A minibinder against an Acidovorax glutathione peroxidase

The surface that the binder covers on this glutathione peroxidase from Acidovorax consists of strand segments and a long loop running between them. It mixes hydrophobic side chains with charged ones, most of them basic. The binder is a helical miniprotein of 69 residues. All structures and binding outcomes here are computed predictions, not laboratory measurements.

Target sequence: MTDHTAPAPDARPALPDHLSVDPRSPHHAPAVFEHDIGIRLNGKERFDVQEYCVSEGWVKVPAGKTVDRKGQPLMIKLKGTVEAFYR

Starting binder sequence: SSEDDRELQLIIEEIRNGPNDDSPGIDAAIVRKVRAGKGSRAVRRELREAVRGYPKEYPDALAALNAAD

A model of the two together, with the target as the first chain:
């Protein structure tokens, strides 16, 4: 059976519309993080994306080492056309 | 530094997209960066122009940027 199968087509779970790397987020999906995920914003790949939403058209990125009043990384919402993909 | 300028340029972009739930945190972060002397003169001027468009949402940042000069 398996020797007649081409390499499995993309059996990886569909990337969700809204995804966060934060395991405490309701938008965290552990199964997708078993794979390498790429994110484009306005056609240009970014490597600093911590959260995205395709339908709402934004990504969240840390503003470098800037922290908020609670000492947590300041997240900046960048709006645009978002594409998420597996490598 | 160029890293500080890049961070402030991200903040400028966020401000120009309009106020959101993160605006109070952004207001406070700008104050801390301005008080620390971060950012080139040109980037701080652009930042002041951006916060001037939303003075109710970024009042402390606007005050700090005006006082820095």
């Amino acid at each position: 059976m398996t020797d007649h199968t081409a390499p499995a087509p993309d059996a990886r779970p569909a990337l969700p519309d809204h995804l966060s790397v934060d395991p405490r987020s309701p938008h965290h999906a552990p199964a997708v993080f078993e794979h390498d995920i790429g994110i484009r914003l306005n056609g240009k790949e970014r490597f600093d994306v911590q959260e995205y939403c395709v339908s709402e058209g934004w990504v969240k990125v840390p503003a470098g080492k800037t922290v908020d009043r609670k000492g947590q990384p300041l997240m900046i919402k960048l709006k645009g056309t978002v594409e998420a993909f597996y490598r | 530094s160029s890293e500080d300028d890049r961070e402030l340029q991200l903040i400028i972009e966020e401000i120009r997209n309009g106020p959101n739930d993160d605006s109070p945190g952004i207001d406070a972060a700008i104050v801390r960066k301005v008080r620390a002397g971060k950012g080139s003169r040109a980037v701080r001027r652009e930042l002041r122009e951006a916060v001037r468009g939303y003075p109710k949402e970024y009042p402390d940042a606007l005050a700090a940027l005006n006082a820095a000069d």

Each trial makes one change to the baseline, the best design so far. The first baseline is the starting binder, which cannot be placed on the target with confidence.

The G25D variant, made by the change G25->D, is predicted to gain affinity. The new aspartate, in the binder's second helix, forms a salt bridge with target R69 and a hydrogen bond to its backbone. It rests against both R69 and target D68, and the favorable pairing apparently outweighs the like charge of D68. Replacing a flexible glycine may also steady the helix. The change enters the baseline.

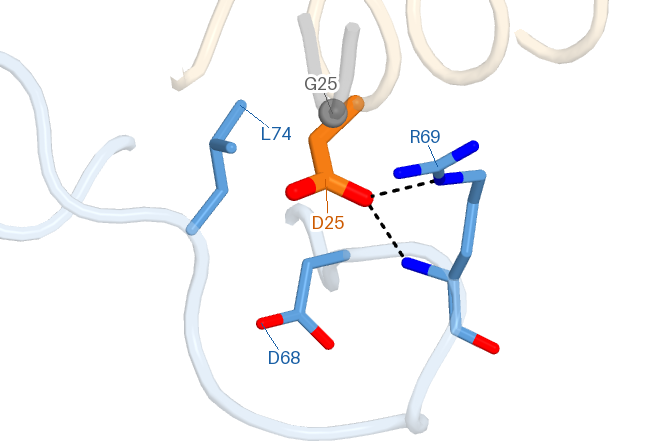
G25->D beside target D68, R69 and L74, with the old residue in gray, the new one in orange and the target's residues in blue. Throughout, dashed lines are the polar contacts of just the one model drawn; the discussion ignores those that don't recur across predictions.

E7->R is expected to make a far looser binder than the baseline. In the first helix, E7 lies against A63 and G64 of the target loop and hydrogen bonds to T66 and the backbone of K65. With arginine, no reliable binding mode emerges, plausibly because it cannot accept hydrogen bonds as a carboxylate does. E7 stays.

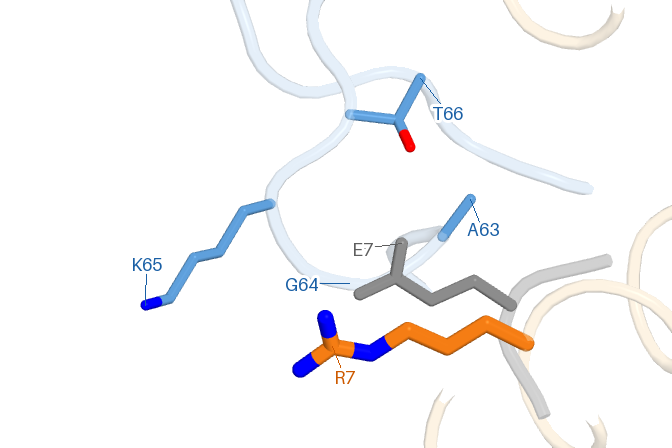
E7->R with target A63, G64, K65 and T66.

With L10->S, predicted engagement with the target fades sharply. L10, on the first helix, meets a hydrophobic patch formed by target V61, I76 and L78. Small, polar serine probably cannot cover this patch, and the variant's placement is uncertain. The baseline keeps its leucine.

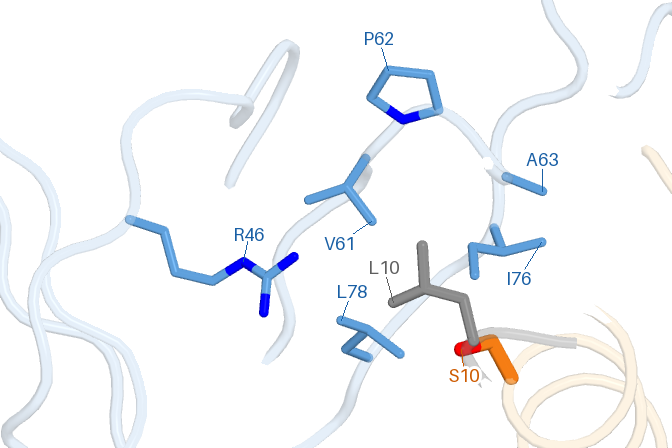
L10->S with target V61, A63, I76 and L78 among the surrounding residues.

E7->L seems to diminish the computed affinity. Leucine offers hydrocarbon for packing on target A63 and G64, but its side chain cannot reproduce the glutamate's hydrogen bonds to K65 and T66. The complex is no longer well defined, and the change is dropped.

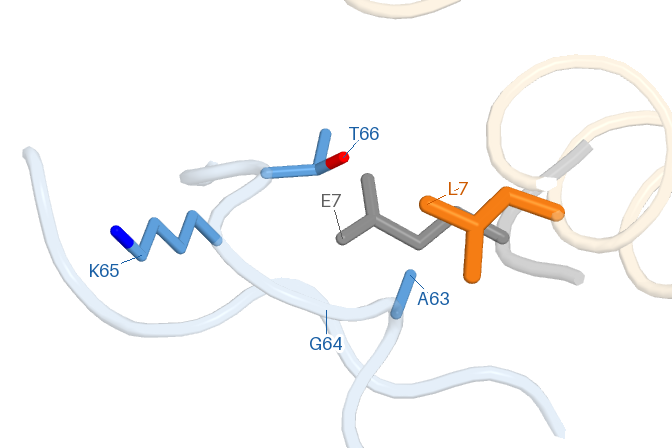
E7->L beside the target loop from A63 to T66.

On the change E7->F, predicted binding deteriorates greatly. A rigid aromatic ring replaces the carboxylate that bonds to the target loop, and the binder has no dependable position. Lost hydrogen bonds and added bulk may both contribute. The baseline stands.

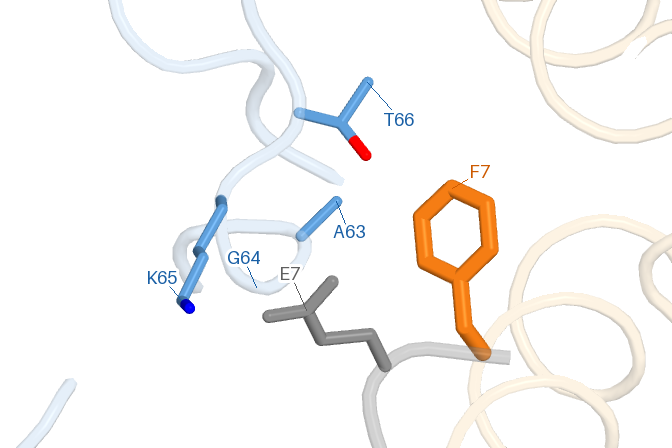
E7->F with target A63, G64, K65 and T66.

With A36->S, the binder is predicted to grip the target about as well as before. Neither alanine nor serine makes a lasting target contact from this site in the second helix, which probably explains the indifference. The change is not carried forward.

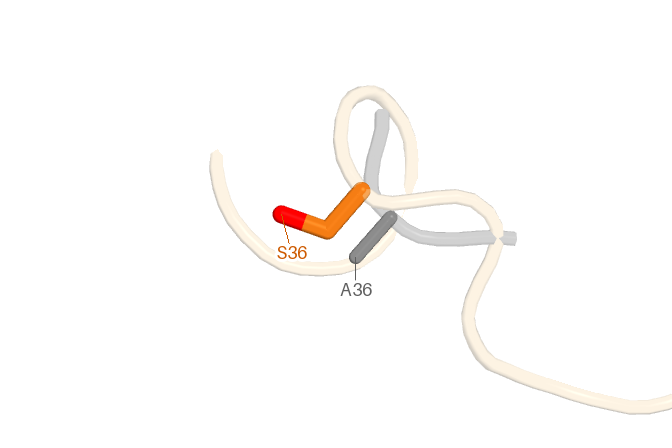
A36->S, with no target residue near enough to be shown.

The I11->F variant loses predicted affinity. I11, in the first helix, only grazes target L74 and I76, whereas phenylalanine packs against both and against A63. Elsewhere, binder K33 loses its packing on target T66. The ring may gain its contacts at the expense of the neighboring fit, so more local contact need not mean a better interface. Isoleucine remains.

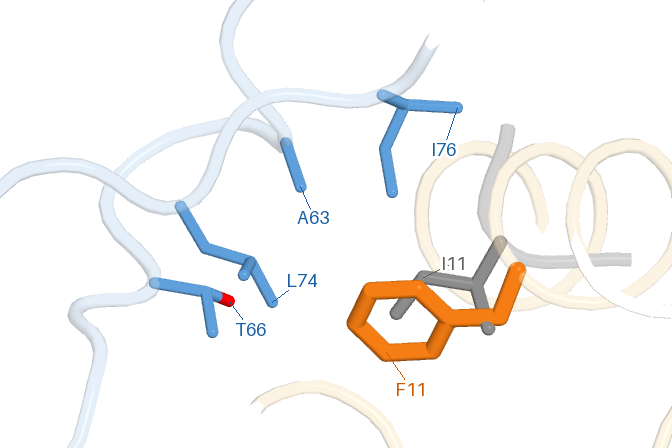
I11->F with target A63, T66, L74 and I76.

E7->W likely makes a much looser binder, according to the prediction. The variant has no clear bound arrangement. Tryptophan is large and lacks the acceptor oxygens with which glutamate engages target T66 and the K65 backbone, so it presumably shares the difficulty of phenylalanine. It is set aside.

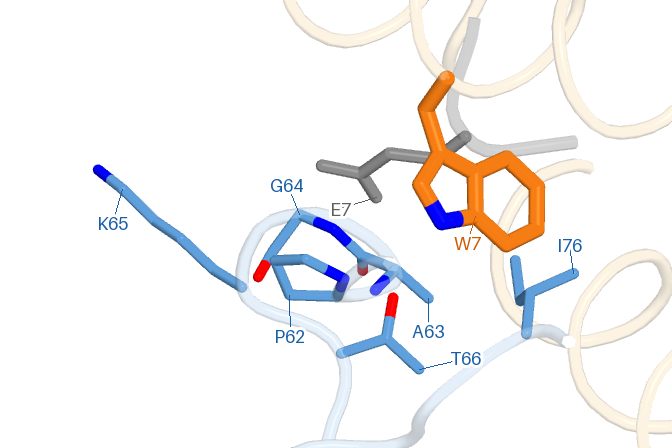
E7->W with target P62 through T66 and I76.

The K33->R variant's modelled engagement with the target falls steeply. From the second helix, K33 touches target T66 and hydrogen bonds to it. Arginine preserves the charge, yet leaves the binder's position in doubt. Its broad guanidinium group may not fit where the compact amine of lysine does. K33 is retained.

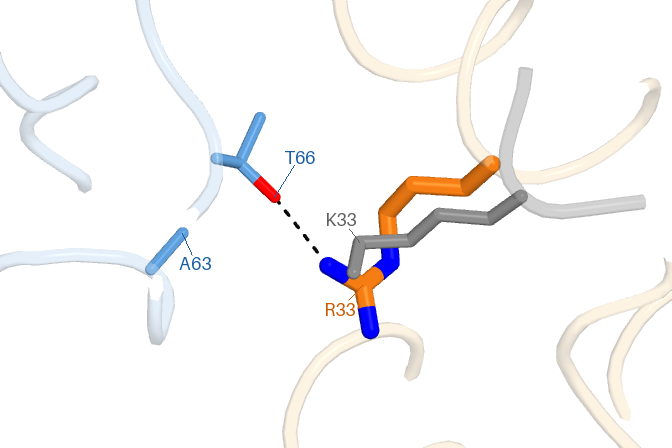
K33->R with target A63 and T66.

E7->D seems to enhance predicted affinity. Aspartate keeps the contact with target A63 and the hydrogen bond to T66, but gives up the packing on G64 and the bond to the K65 backbone. These contacts do not explain the gain, although a shorter acid may lose less freedom on binding. D7 joins D25 in the baseline.

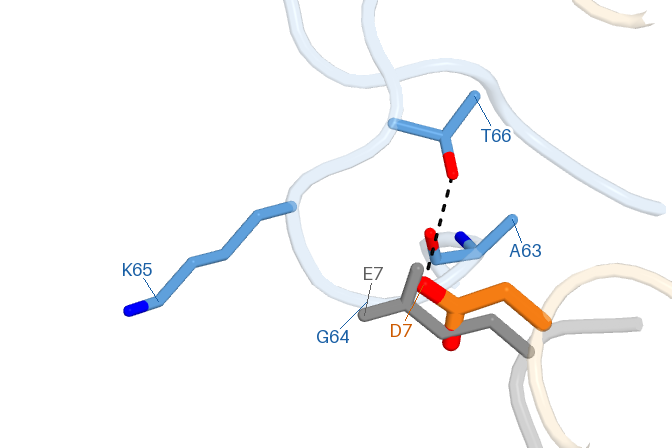
E7->D beside target A63, G64, K65 and T66.

After E14->W, computed binding is far poorer than that of the baseline. E14, on the first helix, lies along target strand residues I76 and K77 and hydrogen bonds to the K77 backbone. The tryptophan variant cannot be placed reliably, suggesting that there is too little room for a large ring so near the strand. The change is discarded.

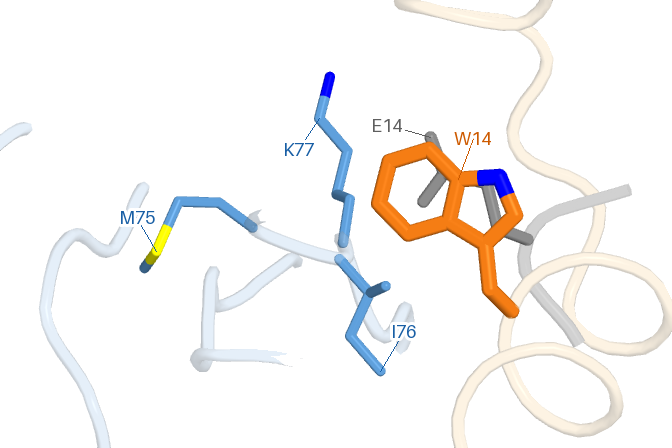
E14->W with target M75, I76 and K77.

With N17->I, the binder's predicted grip is much worse. Both residues pack against target K79 from the first helix. The variant even adds contacts: binder D7 reaches target G64 and bonds to the K65 backbone, and binder I26 meets target I76. The contacts leave this loss unexplained, and N17 stays.

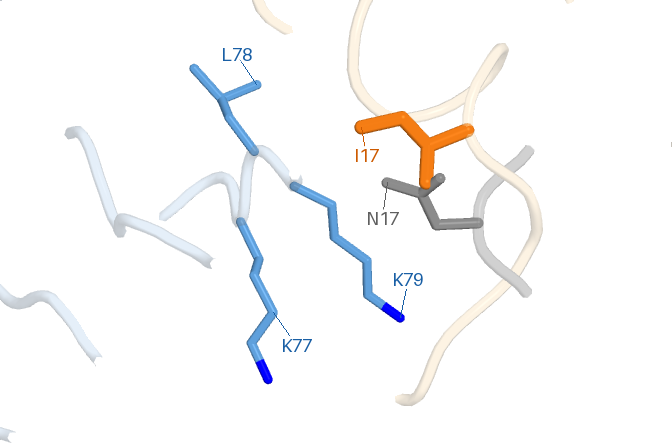
N17->I with target K77, L78 and K79.

The K33->R variant, now made on the baseline carrying D7, again loses much of its predicted affinity. Lysine still packs on and bonds to target T66 in this baseline, and arginine again yields no trustworthy complex. The preference for lysine thus holds with either acid at binder position 7, and lysine is kept.

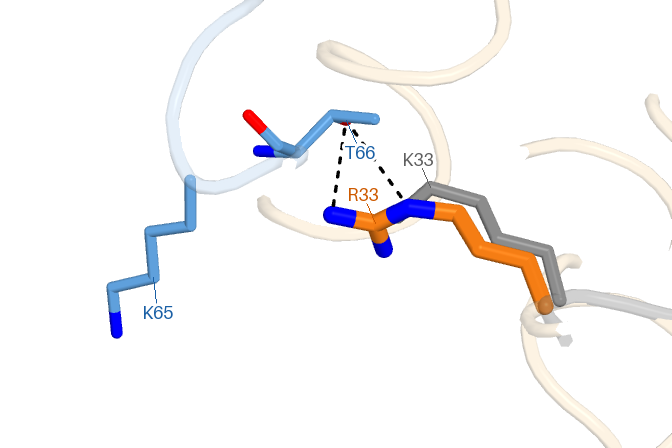
K33->R with target K65 and T66.

E13->D is expected to loosen binding greatly. E13, in the first helix, leans on target L78, presumably through its methylene groups. With aspartate the binding mode is unresolved. The shorter side chain may fall short of L78, and it is also less favorable in a helix. The baseline keeps E13.

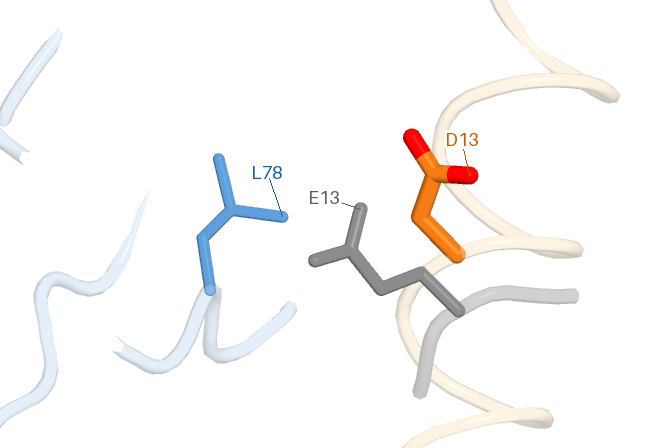
E13->D beside target L78.

With D25->K, predicted engagement weakens severely. The change replaces the salt bridge partner of target R69 with a positive charge, and the binder has no settled placement. Lysine could in principle pair with target D68, but the result suggests that R69 is the partner that matters here. D25 remains.

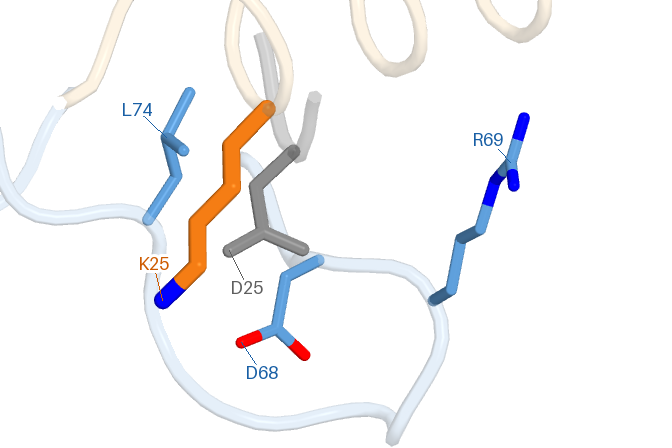
D25->K with target D68, R69 and L74.

R32->I seems to diminish the computed affinity by a wide margin. R32 extends from the second helix to hydrogen bond with the backbone of target V67. The short, nonpolar side chain of isoleucine cannot make that bond, which may be why the variant lacks a convincing pose. Arginine is retained.

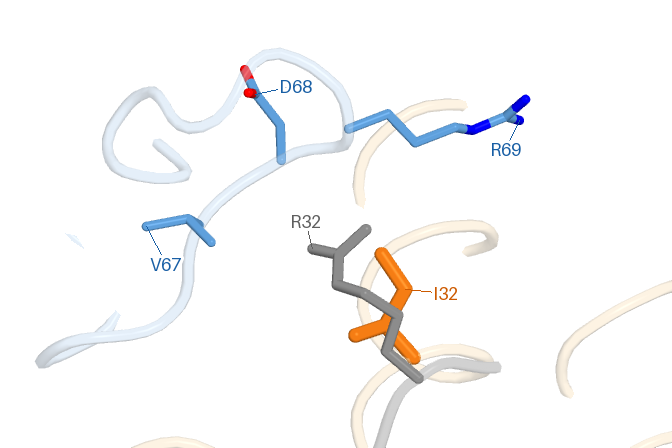
R32->I with target V67, D68 and R69.

On the change L10->I, modelled binding deteriorates sharply. In this baseline L10 rests on target I76 and L78, while its isomer leaves the complex ill defined. Isoleucine branches closer to the backbone, and taken with the serine result, this suggests that the site depends on shape as well as hydrophobicity. L10 stays.

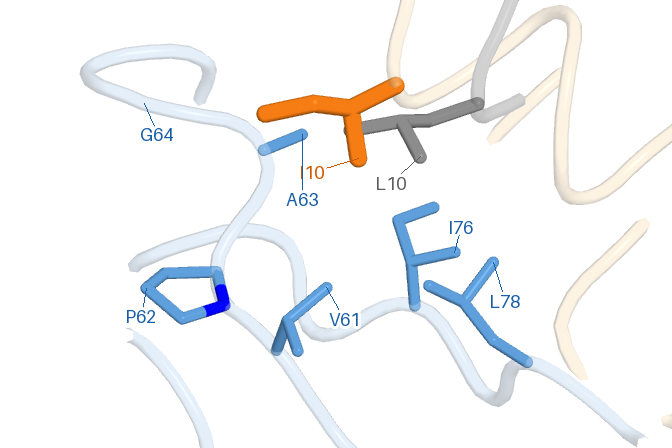
L10->I with target V61 through G64, I76 and L78.

With E14->S, the binder is predicted to grip the target far better. Serine keeps the packing on target I76 and the hydrogen bond to the K77 backbone, but no longer packs on K77. Binder D7 now touches target G64 and bonds to the backbones of K65 and T66, while binder L10 and D25 lose their packing on target I76 and R69, respectively. A small polar residue may let the helix settle so that D7 fits the loop more fully, a reading consistent with the result for tryptophan at position 14. S14 enters the baseline.

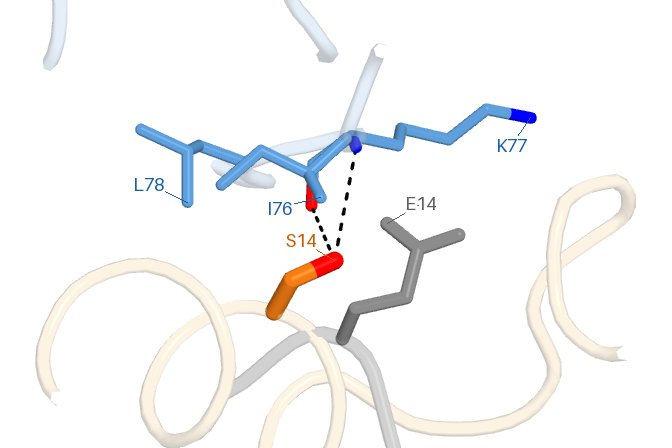
E14->S with target I76, K77 and L78.

The D7->Y variant suffers a large loss of predicted affinity. Tyrosine still lies against target A63 and G64, but the hydrogen bonds to K65 and T66 disappear. Nearby packing shifts too: binder L10 leaves target A63, binder I11 exchanges target A63 and L74 for I76, and binder D25 regains its packing on target R69. As with the other nonacidic replacements, the missing carboxylate is the likely cause. D7 is kept.

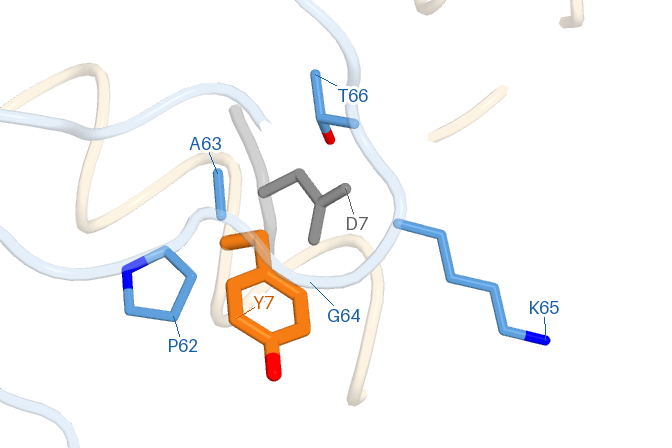
D7->Y beside the target segment from P62 to T66.

The best design of the series carries G25->D, E7->D and E14->S. Its predicted binding is far better than that of the start, and its interface is modelled with confidence.

Final binder sequence: SSEDDRDLQLIIESIRNGPNDDSPDIDAAIVRKVRAGKGSRAVRRELREAVRGYPKEYPDALAALNAAD

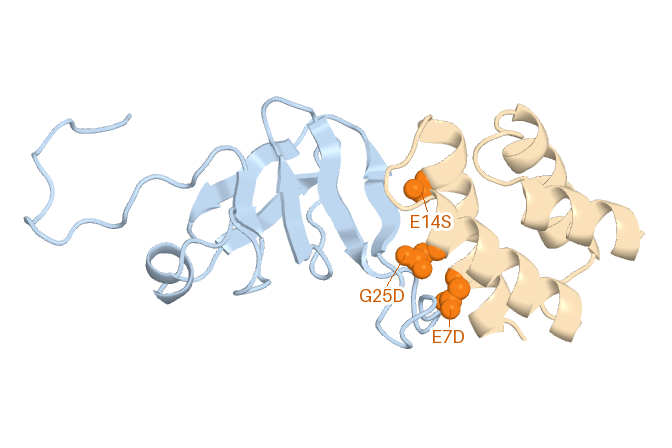
The whole final complex, with the target in pale blue, the binder in pale orange and the side chains that differ from the start as orange spheres.

The predictions favor a binder that offers hydrogen bonding partners to the target's backbone, in both loop and strand. At the loop, they favor an acid at binder position 7, aspartate above glutamate, to engage target K65 and T66. They also favor aspartate at binder position 25 for target R69, arginine at 32 for the V67 backbone and lysine at 33 for T66. Along the strand, they favor a small, polar serine at binder position 14 for the target K77 backbone, and asparagine at 17, which hydrogen bonds with target K79 in the final complex.

Between these polar anchors, binder L10, I11, E13 and I26 together cover target A63, L74, I76 and L78. Binder E3 and D21 add salt bridges to target K65 and K77, although these two, like I26, are not varied. The predictions disfavor aromatic bulk at binder positions 7, 11 and 14, positive charge at 7 and 25, and nonpolar replacements at 7, 17 and 32. They also disfavor serine at 10, and even the close substitutes isoleucine at 10, aspartate at 13 and arginine at 33, which suggests that this surface selects side chains by length and shape as well as by chemical class.